Scientist: The target is bacterial pantothenate synthetase.

Target sequence: MGALHEGHLTLMRAAKEATDFVIASVFVNPTQFGPNEDFDAYPRRFEEDCRKLESVGVDAVFHPQAADMYPQGFCTYVNVDGDITHKLCGAQRPIHFRGVATVVTKLFNITQADEAFFGQKDAQQVVVVCRFVQDMNLPVHINMVPIVREESGLARSSRNVYLSPEEKTAALVLSRSLRLAKDAYEKGERNAAVLKALVTKEIAGEPLAAIDYVDLFSFPALEAIETVDEKSLLALAVRIGKTRLIDNIILG

Starting nanobody, numbered sequentially along the chain: ELQLVESGGGLVQAGGSLTVSCAASGFDFRFALMGWSRQAPGKERELVAAIDLFGGTEYADTVKGRFTISRDNAKNTLYLQMNSLKPEDTAMYYCAKALDLFDPDGYYWGQGTQVTVSG

Predicted starting complex, target first:
């Protein structure tokens, strides 16, 4: 985890409620610093993050340096191949999930955690983690924590700060379109193409929105389906102005 | 301060070869997921090659077998060797650094270097 916000703290609260000992990993990965972030201010930010973590009941903090995680001569990685890394956000760059799989595997082995908690907002990341945990027989149970939303319904994201007030209003189309599909599902609709069309049509009515994808897959397998007869993921990515936003729901 | 400075662009005949390079500073290059993007006139920017901290690589289908990404961690330099160039490869080429391990869309780009393939 990098810089903490309310979505991260919600994860920690869920972990503390479900378990009796919570470790938060605060890994300073140089690739996580954006052009506007001050790396030299990190010690002060870390103390603030520790206070936030303590306030929600975290029992320990694992805080390695990058060189501790990847010492000279480090030459091993975990890669998840196959279609799940090429769908949704990964369609453009599946190599990203290699980095995720490698660091998460290392964290699981270092901490010996019984359970791990990931946010539903990044559902594809959850799927990739579940796959390598299963494939590698890791003794960790993966828990998905529901999307944290603003009062307006907008999914909380660090990217929301880039939205103008007009763009924030337009961005509500993401959650509204998903609610339309969920309502149709609750009324008996099971046809995947019909459910996706409800989302696509609602978003098309918003002039500031441009659809990147609207996909409906089995969950967690992320396989194409024609009928929603088991747990399924309806996920979307939409560009509002110059900002790309993601959202999803689970059906079934 | 994060900086990516590309160089090595130029005019080259179709079928020719060219290497572009990117000098990186302001972050620990050894641990960065790096890549090359390109943008042709009137087209959207496209990430054509990526290399992770372990040297694992990935390429867009349009350049596979012709382009090779590499990195020199001692010199904080990223390279793109482009072989068998086609007029369709004409574009501004940008060095790219992933901003966040968990955000596949977050890249910082340099100013770019122009590659023009004639013939």
């Amino acid at each position: 985890m990098g810089a903490l916000h309310e979505g991260h703290l919600t994860l920690m609260r869920a972990a503390k409620e479900a378990t009796d000992f919570v470790i938060a990993s605060v890994f300073v990965n140089p690739t996580q610093f954006g052009p506007n972030e001050d790396f030299d201010a990190y010690p002060r930010r870390f103390e603030e993050d520790c206070r936030k973590l303590e306030s929600v009941g975290v029992d320990a903090v694992f805080h390695p340096q990058a060189a501790d995680m990847y010492p000279q001569g480090f030459c091993t990685y975990v890669n998840v191949d196959g279609d799940i890394t090429h769908k949704l956000c990964g369609a453009q760059r599946p190599i990203h999930f290699r980095g995720v799989a490698t660091v998460v595997t290392k964290l699981f082995n270092i901490t010996q955690a019984d359970e791990a908690f990931f946010g539903q907002k990044d559902a594809q990341q959850v799927v990739v983690v579940c796959r390598f945990v299963q494939d590698m027989n890791l003794p960790v149970h993966i828990n998905m924590v529901p999307i944290v939303r603003e009062e307006s319904g907008l999914a909380r994201s660090s990217r929301n700060v880039y939205l103008s007030p007009e763009e924030k209003t337009a961005a509500l189309v993401l959650s509204r379109s998903l609610r339309l599909a969920k309502d149709a599902y609750e009324k008996g609709e099971r046809n995947a193409a019909v459910l996706k069309a409800l989302v696509t049509k609602e978003i098309a009515g918003e002039p500031l929105a441009a659809i990147d994808y609207v996909d409906l897959f089995s969950f967690p397998a992320l396989e194409a389906i024609e009928t929603v007869d088991e747990k399924s993921l309806l996920a979307l990515a939409v560009r509002i102005g110059k900002t790309r936003l993601i959202d999803n729901i689970i059906l079934g | 301060e994060l900086q990516l400075v590309e160089s090595g662009g130029g005019l080259v005949q179709a079928g020719g070869s060219l290497t572009v390079s990117c000098a990186a500073s302001g972050f620990d290059f050894r641990f960065a997921l790096m890549g090359w993007s390109r943008q042709a006139p009137g087209k959207e920017r496209e990430l054509v090659a990526a290399i992770d901290l372990f040297g694992g690589t990935e390429y867009a289908d349009t350049v596979k077998g012709r382009f090779t990404i590499s990195r020199d961690n001692a010199k904080n330099t990223l390279y793109l060797q482009m072989n068998s160039l086609k007029p369709e490869d004409t574009a501004m080429y940008y060095c790219a650094k992933a901003l966040d391990l968990f955000d596949p869309d977050g890249y910082y780009w340099g100013q770019g270097t122009q590659v023009t393939v004639s013939g």

Colleague: All structures and outcomes here are computed, not measured.

Scientist: Does D52F+P104Q in the binder tend to improve or spoil binding?

Colleague: It tends to spoil predicted binding. Binder D52 in CDR2 lies against target I95 and forms a salt bridge with target R98, while P104 in CDR3 rests on target H96. The variant cannot be placed reliably. Losing the charge pair or proline's rigidity could be responsible.

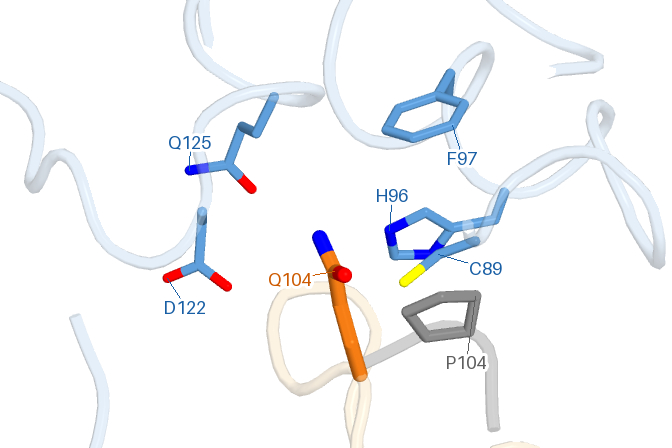
P104Q is overlaid on the earlier pose, with the old side chain gray, the new one orange, and target residues including C89, H96 and F97 blue. Dashes in these pictures mark polar contacts in a single prediction; the text goes by what most predictions agree on, which may be fewer bonds.

Scientist: L33T+F54G+G56F+L101V: good idea or bad idea for binding?

Colleague: Good idea; predicted affinity rises sharply, making this the current lead. F54G gives up packing against target Y70, F74, Y77 and T102, while the new F56 ring meets target Y77 and R98. T33 loses leucine's contact with target I95. V101 keeps the backbone hydrogen bond to target H96 and packs against target G99 as well as V103. The pose shifts, so relocating the ring may let CDR2 sit better, though no substitution earns the credit alone.

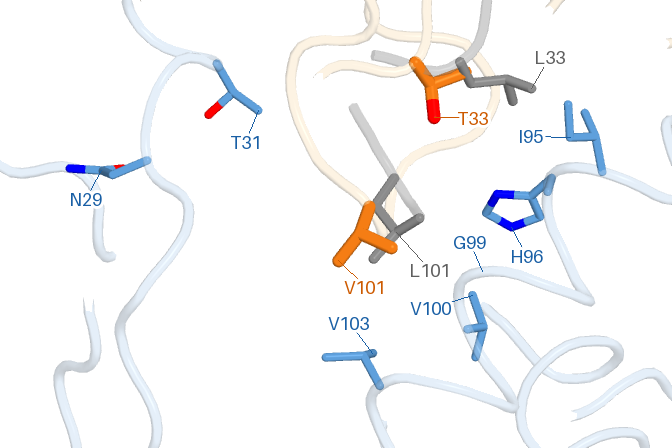
L101V and L33T are shown with target I95, H96, G99 and V103.

Scientist: After F31I+L53M, does the binder attach better than before?

Colleague: Yes, it is predicted to attach better, and this becomes the current lead. In CDR1, I31 keeps target A66 and Y70 but loses A67. Where leucine met only target Y70, M53 also reaches F74 and Y77, plausibly because flexible methionine fits around aromatic rings. Binder R30 also gains hydrogen bonds to the backbone of target Y70 and P71, and packing against Q72.

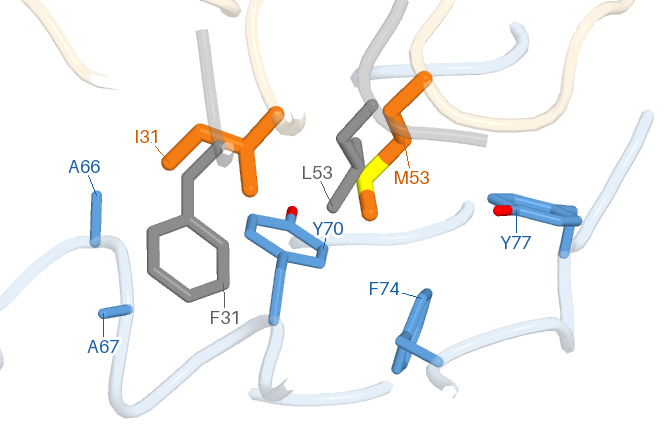
F31I and L53M are shown with target A66, A67, Y70, F74 and Y77.

Scientist: Suppose I31L+G106A were present. Would this become a poorer binder?

Colleague: No, it is predicted to be about as good, so the current lead stays. L31 covers target A66 and Y70 as isoleucine does, suggesting either aliphatic shape fits. Binder G106 only grazes target R159, and alanine finds no lasting partner.

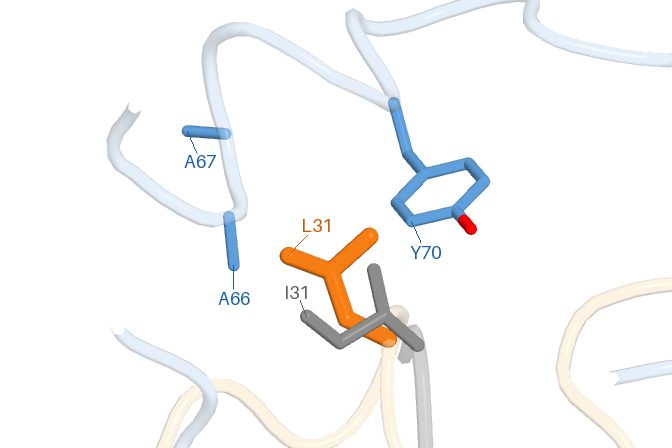
I31L is shown with target A66, A67 and Y70.

Scientist: Can you tell me whether D28M+D52F+E58L+P104Q improves or worsens binding?

Colleague: It greatly worsens predicted binding. In the current lead, D28 only brushes target A67, but D52 pairs with target R98, E58 lies along target P94 and I95, and P104 sits against target R93 and H96. The variant has no dependable pose. Stripping acids from a binder facing arginines may contribute.

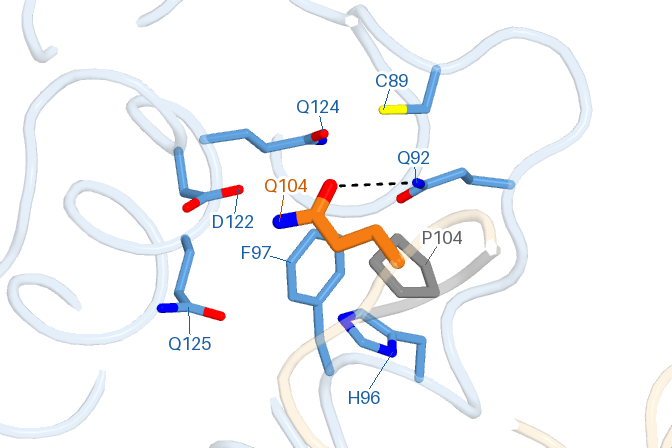
P104Q is shown with target C89, Q92, H96 and F97.

Scientist: Does I31F+F56G tend to improve or spoil binding?

Colleague: It tends to spoil it in the predictions. F31 regains target A67, but binder R30 loses its hold on target Y70, P71 and Q72. Glycine also removes the ring covering target I95 and R98. Either loss could outweigh the added contact.

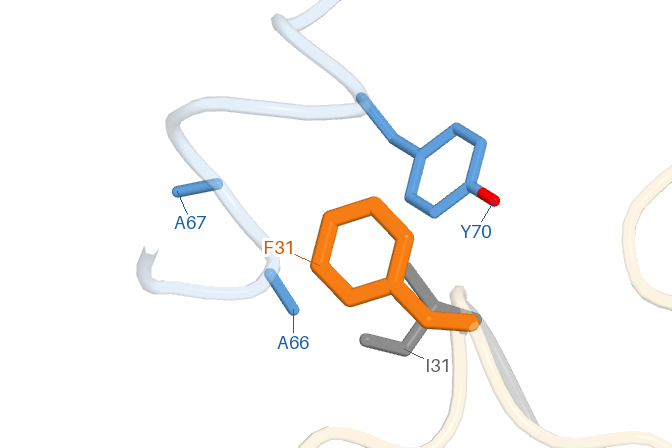
I31F is shown with target A66, A67 and Y70.

Scientist: E58I+V101F: good idea or bad idea?

Colleague: Bad idea; predicted binding drops. I58 still lies against target P94 and I95, but without glutamate's charge. F101 keeps the backbone bond to target H96 while trading target G99 and V103 for F27 and Y70. The ring may be too large for valine's niche.

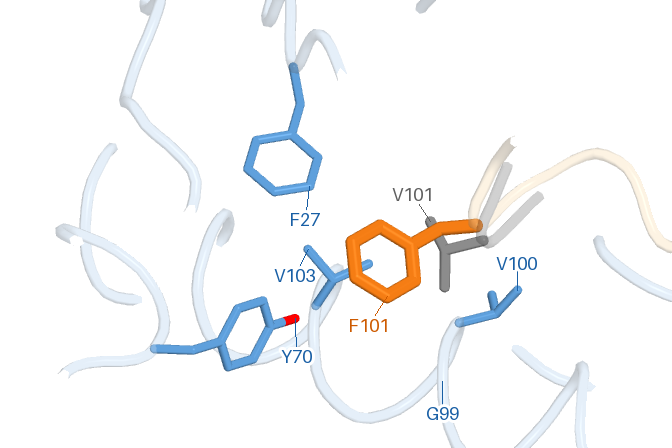
V101F is shown with target F27, Y70, G99 and V103.

Scientist: After M53L+F56G+V101L, does the binder attach better?

Colleague: No, it is expected to attach less well. L53 loses target F74, G56 scarcely reaches target I95 and R98, and binder K97 stops packing against target T31. L101 retains valine's contacts, so thinner CDR2 packing seems the likelier cause.

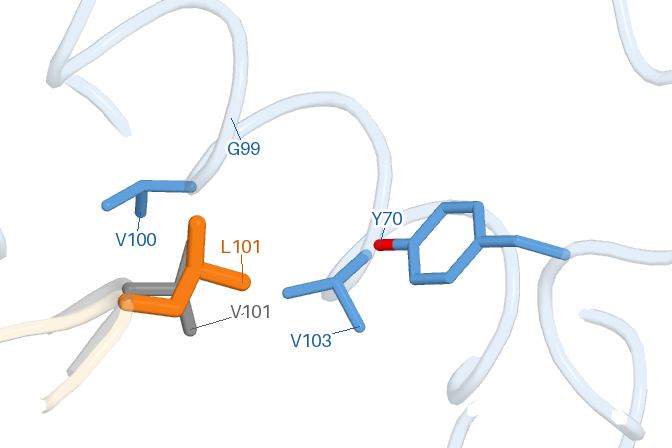
V101L is shown with target Y70, G99, V100 and V103.

Scientist: Suppose K97R+L99T+P104A were present. Would the binder be poorer?

Colleague: No, predicted binding is about as before, and the current lead stays. R97 loses lysine's hydrogen bond to target T31, while T99, replacing a loosely engaged leucine, packs there and bonds through its backbone to target N29. A104 keeps target H96 but releases R93. Gains and losses may cancel.

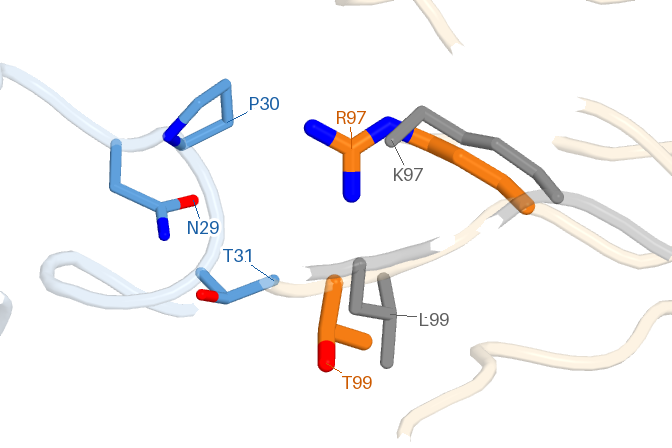
L99T and K97R are shown with target N29, P30 and T31.

Scientist: Does D28E+F56Y+A98K improve or worsen binding?

Colleague: It improves predicted binding and becomes the current lead. Binder K98 hydrogen-bonds to target H96, where the short alanine had no stable partner. Y56 preserves the ring packing against target I95 and R98, and E28 makes no lasting contact. Binder I31 gains target A67, while K97 loses packing against target T31. The lysine's reach is a plausible explanation, but this trial does not isolate it.

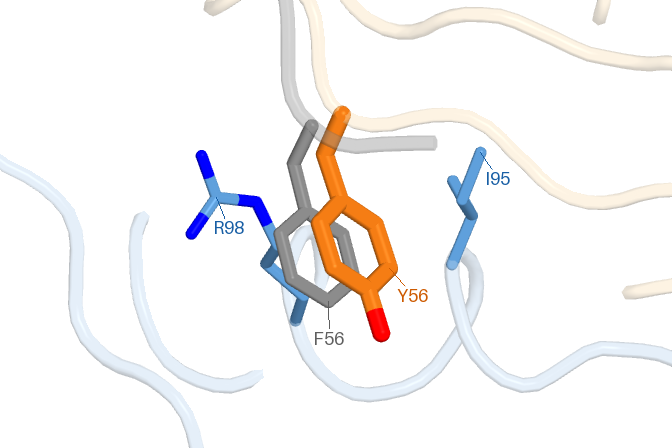
F56Y is shown with target I95 and R98.

Scientist: Does Y56H+L99I+D100T tend to improve or spoil binding?

Colleague: It tends to spoil modelled binding. H56 still meets target I95 and R98, with a smaller, more polar ring. I99 exchanges packing against target P30 and T31 for a backbone bond to N29, which binder D100 grazed before becoming threonine. Binder I31 also loses target A67. Reduced nonpolar coverage may be the cost.

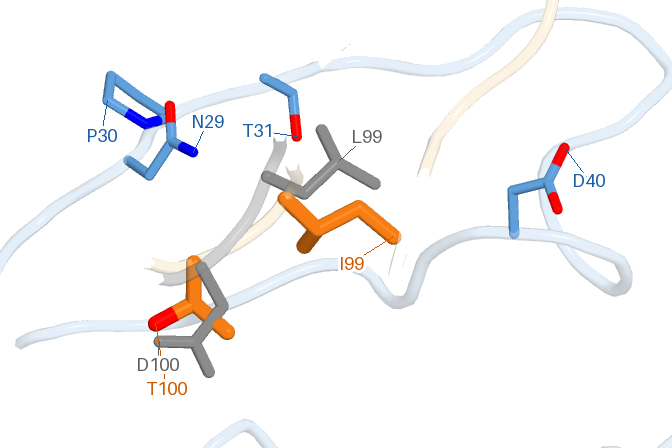
L99I and D100T are shown with target N29, P30, T31 and D40.

Scientist: D52Q+D100H+V101S+P104T: good idea or bad idea?

Colleague: Bad idea; predicted binding drops steeply. Q52 hydrogen-bonds to target I95 and R98 but cannot form the salt bridge. S101 loses valine's packing and its backbone bond to target H96. T104 loses target C89 while bonding to R93, and H100 bonds to the backbone of target M1. New hydrogen bonds apparently cannot replace the charge pair and nonpolar fit.

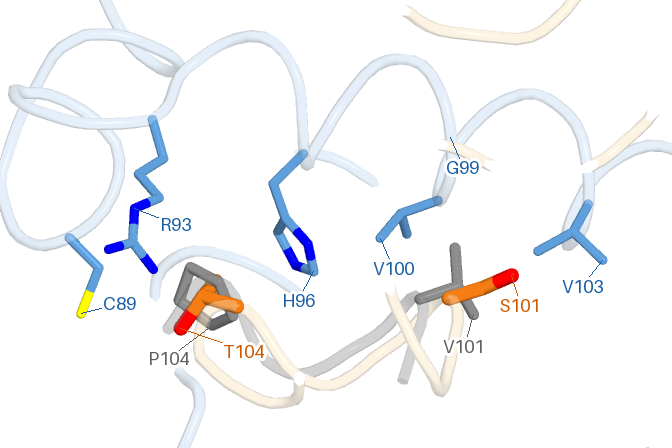
P104T and V101S are shown with target C89, R93, H96 and V103.

Scientist: After I51Y+D52L+D103G+P104L, does the binder attach better?

Colleague: No, it is predicted to attach far less well. The acids pairing with target R98 and R159 disappear, along with the proline against target C89, R93 and H96. Binder I51 only skimmed target I95. Lost charge pairing is a reasonable suspect, but without a reliable pose the new contacts are unknown.

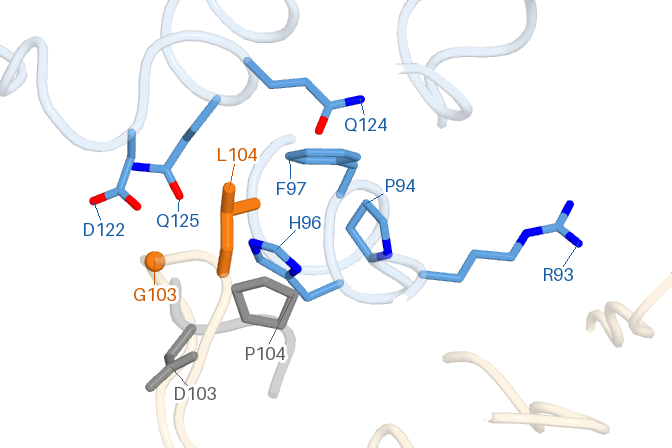
P104L and D103G are shown with target R93, P94, H96 and F97.

Scientist: Suppose I51Y+M53I+G54I were present. Would the binder be poorer?

Colleague: Yes, much poorer in the predictions. I54 packs against target F74, C75 and Y77 but loses glycine's backbone hydrogen bond to Y77. Binder I53 loses target Y77, Y56 moves from target I95 to Y77, and Y51 finds no steady partner. A side chain at 54 may keep the loop from settling closely.

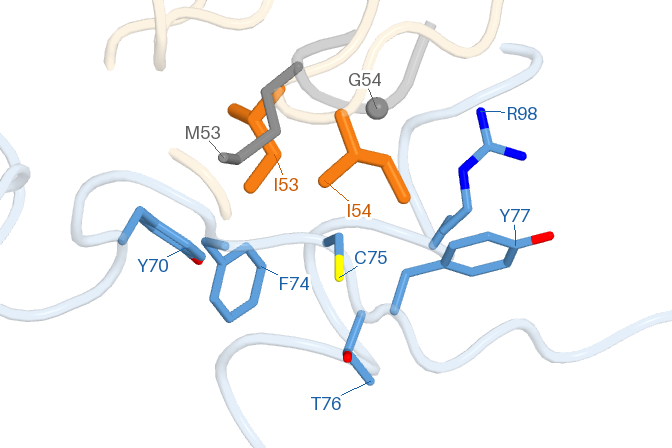
G54I and M53I are shown with target Y70, F74, C75 and Y77.

Scientist: Can you tell me whether I31F+G54F+Y56S+K98A improves or worsens binding?

Colleague: It worsens predicted binding greatly. F54 meets target F74, Y77 and R98, but glycine's backbone bond is gone. S56 replaces ring packing with a hydrogen bond to target R98, and A98 loses target H96. F31 keeps isoleucine's partners, though binder R30 loses its bond to target P71. This fits a ring serving better at 56 than at 54, without proving it.

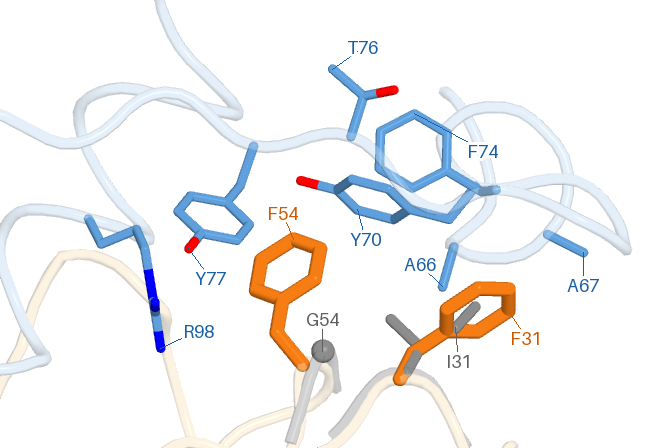
I31F and G54F are shown with target A66, Y70, F74, Y77 and R98.

Scientist: Does G54M+E58W tend to improve or spoil binding?

Colleague: It tends to spoil predicted binding severely. M54 touches target F74, C75 and T76 but forfeits the backbone bond to Y77. W58 retains only target P94, whereas glutamate also lay against R93 and I95 and bonded to the I95 backbone. Bulk seems a poor replacement for those polar contacts.

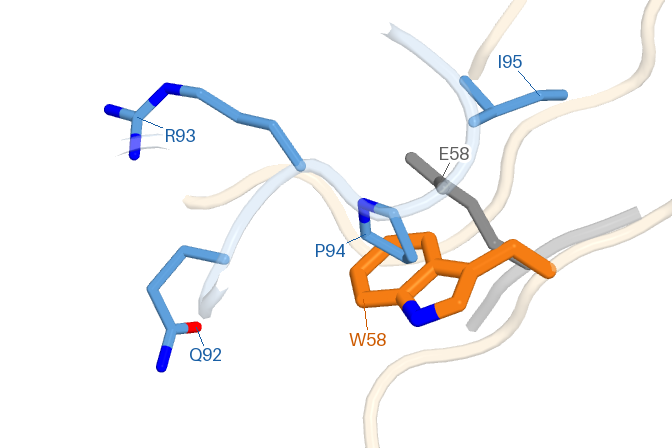
E58W is shown with target Q92, R93, P94 and I95.

Scientist: I31M+T33F+G54Y+D103I: good idea or bad idea?

Colleague: Bad idea; expected binding falls sharply. In the current lead, I31 covers target A66, A67 and Y70, T33 brushes target I95, G54 bonds to target Y77, and D103 pairs with target R159. No trustworthy pose emerges for the variant, so crowding and the missing salt bridge are only possible causes.

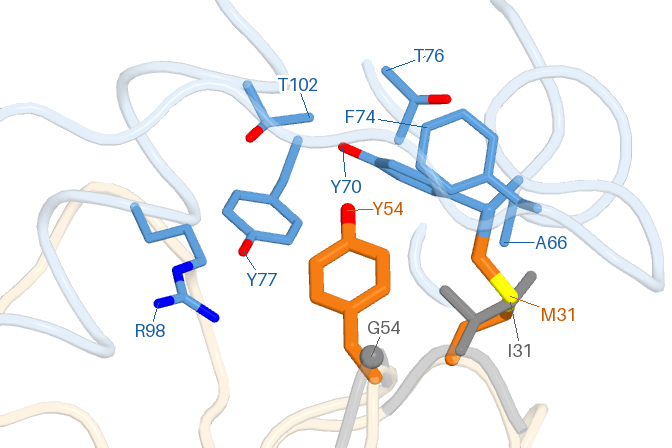
G54Y and I31M are shown with target A66, Y70, F74 and Y77.

Scientist: Which design is best overall?

Colleague: The lead from the tenth trial, combining D28E+F31I+L33T+L53M+F54G+G56Y+A98K+L101V. It is predicted to bind far better than the start, with moderate confidence in the interface.

Final sequence: ELQLVESGGGLVQAGGSLTVSCAASGFEFRIATMGWSRQAPGKERELVAAIDMGGYTEYADTVKGRFTISRDNAKNTLYLQMNSLKPEDTAMYYCAKKLDVFDPDGYYWGQGTQVTVSG

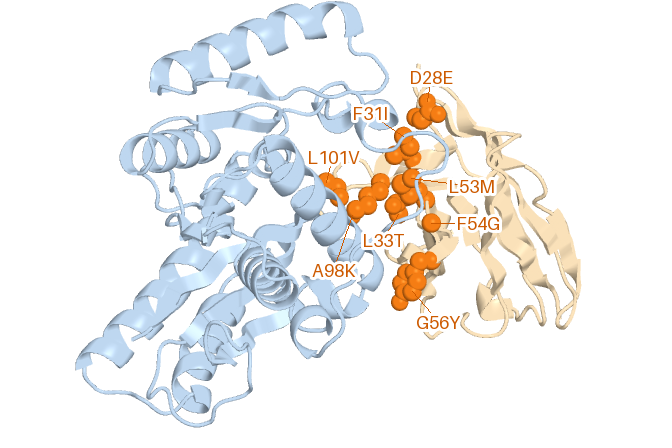
The final complex shows the target in pale blue, the binder in pale orange, and side chains that differ from the start as orange spheres.

Scientist: What does this target want from a binder?

Colleague: The predictions favor acids facing its arginines: binder D52 against target R98, D103 against target R159, and D105 among target R93, R159 and R244. They also favor keeping binder E58 along target R93, P94 and I95.

For packing, they favor an aliphatic residue at binder 31, methionine at 53 against the target's aromatic patch, and glycine at 54 with tyrosine or phenylalanine at 56. In CDR3, the favored arrangement has K98 bonding to target H96, compact V101 against target G99 and V103, and P104 against target H96, although alanine there is tolerated in one combination. Binder F102 covers target V100, V103 and V104 but is never varied.

The predictions disfavor bulk at binder 54, glycine or serine at 56, phenylalanine or serine at 101, and removing the acids at 52, 58 or 103. Since every trial combines substitutions, each of these preferences is an inference.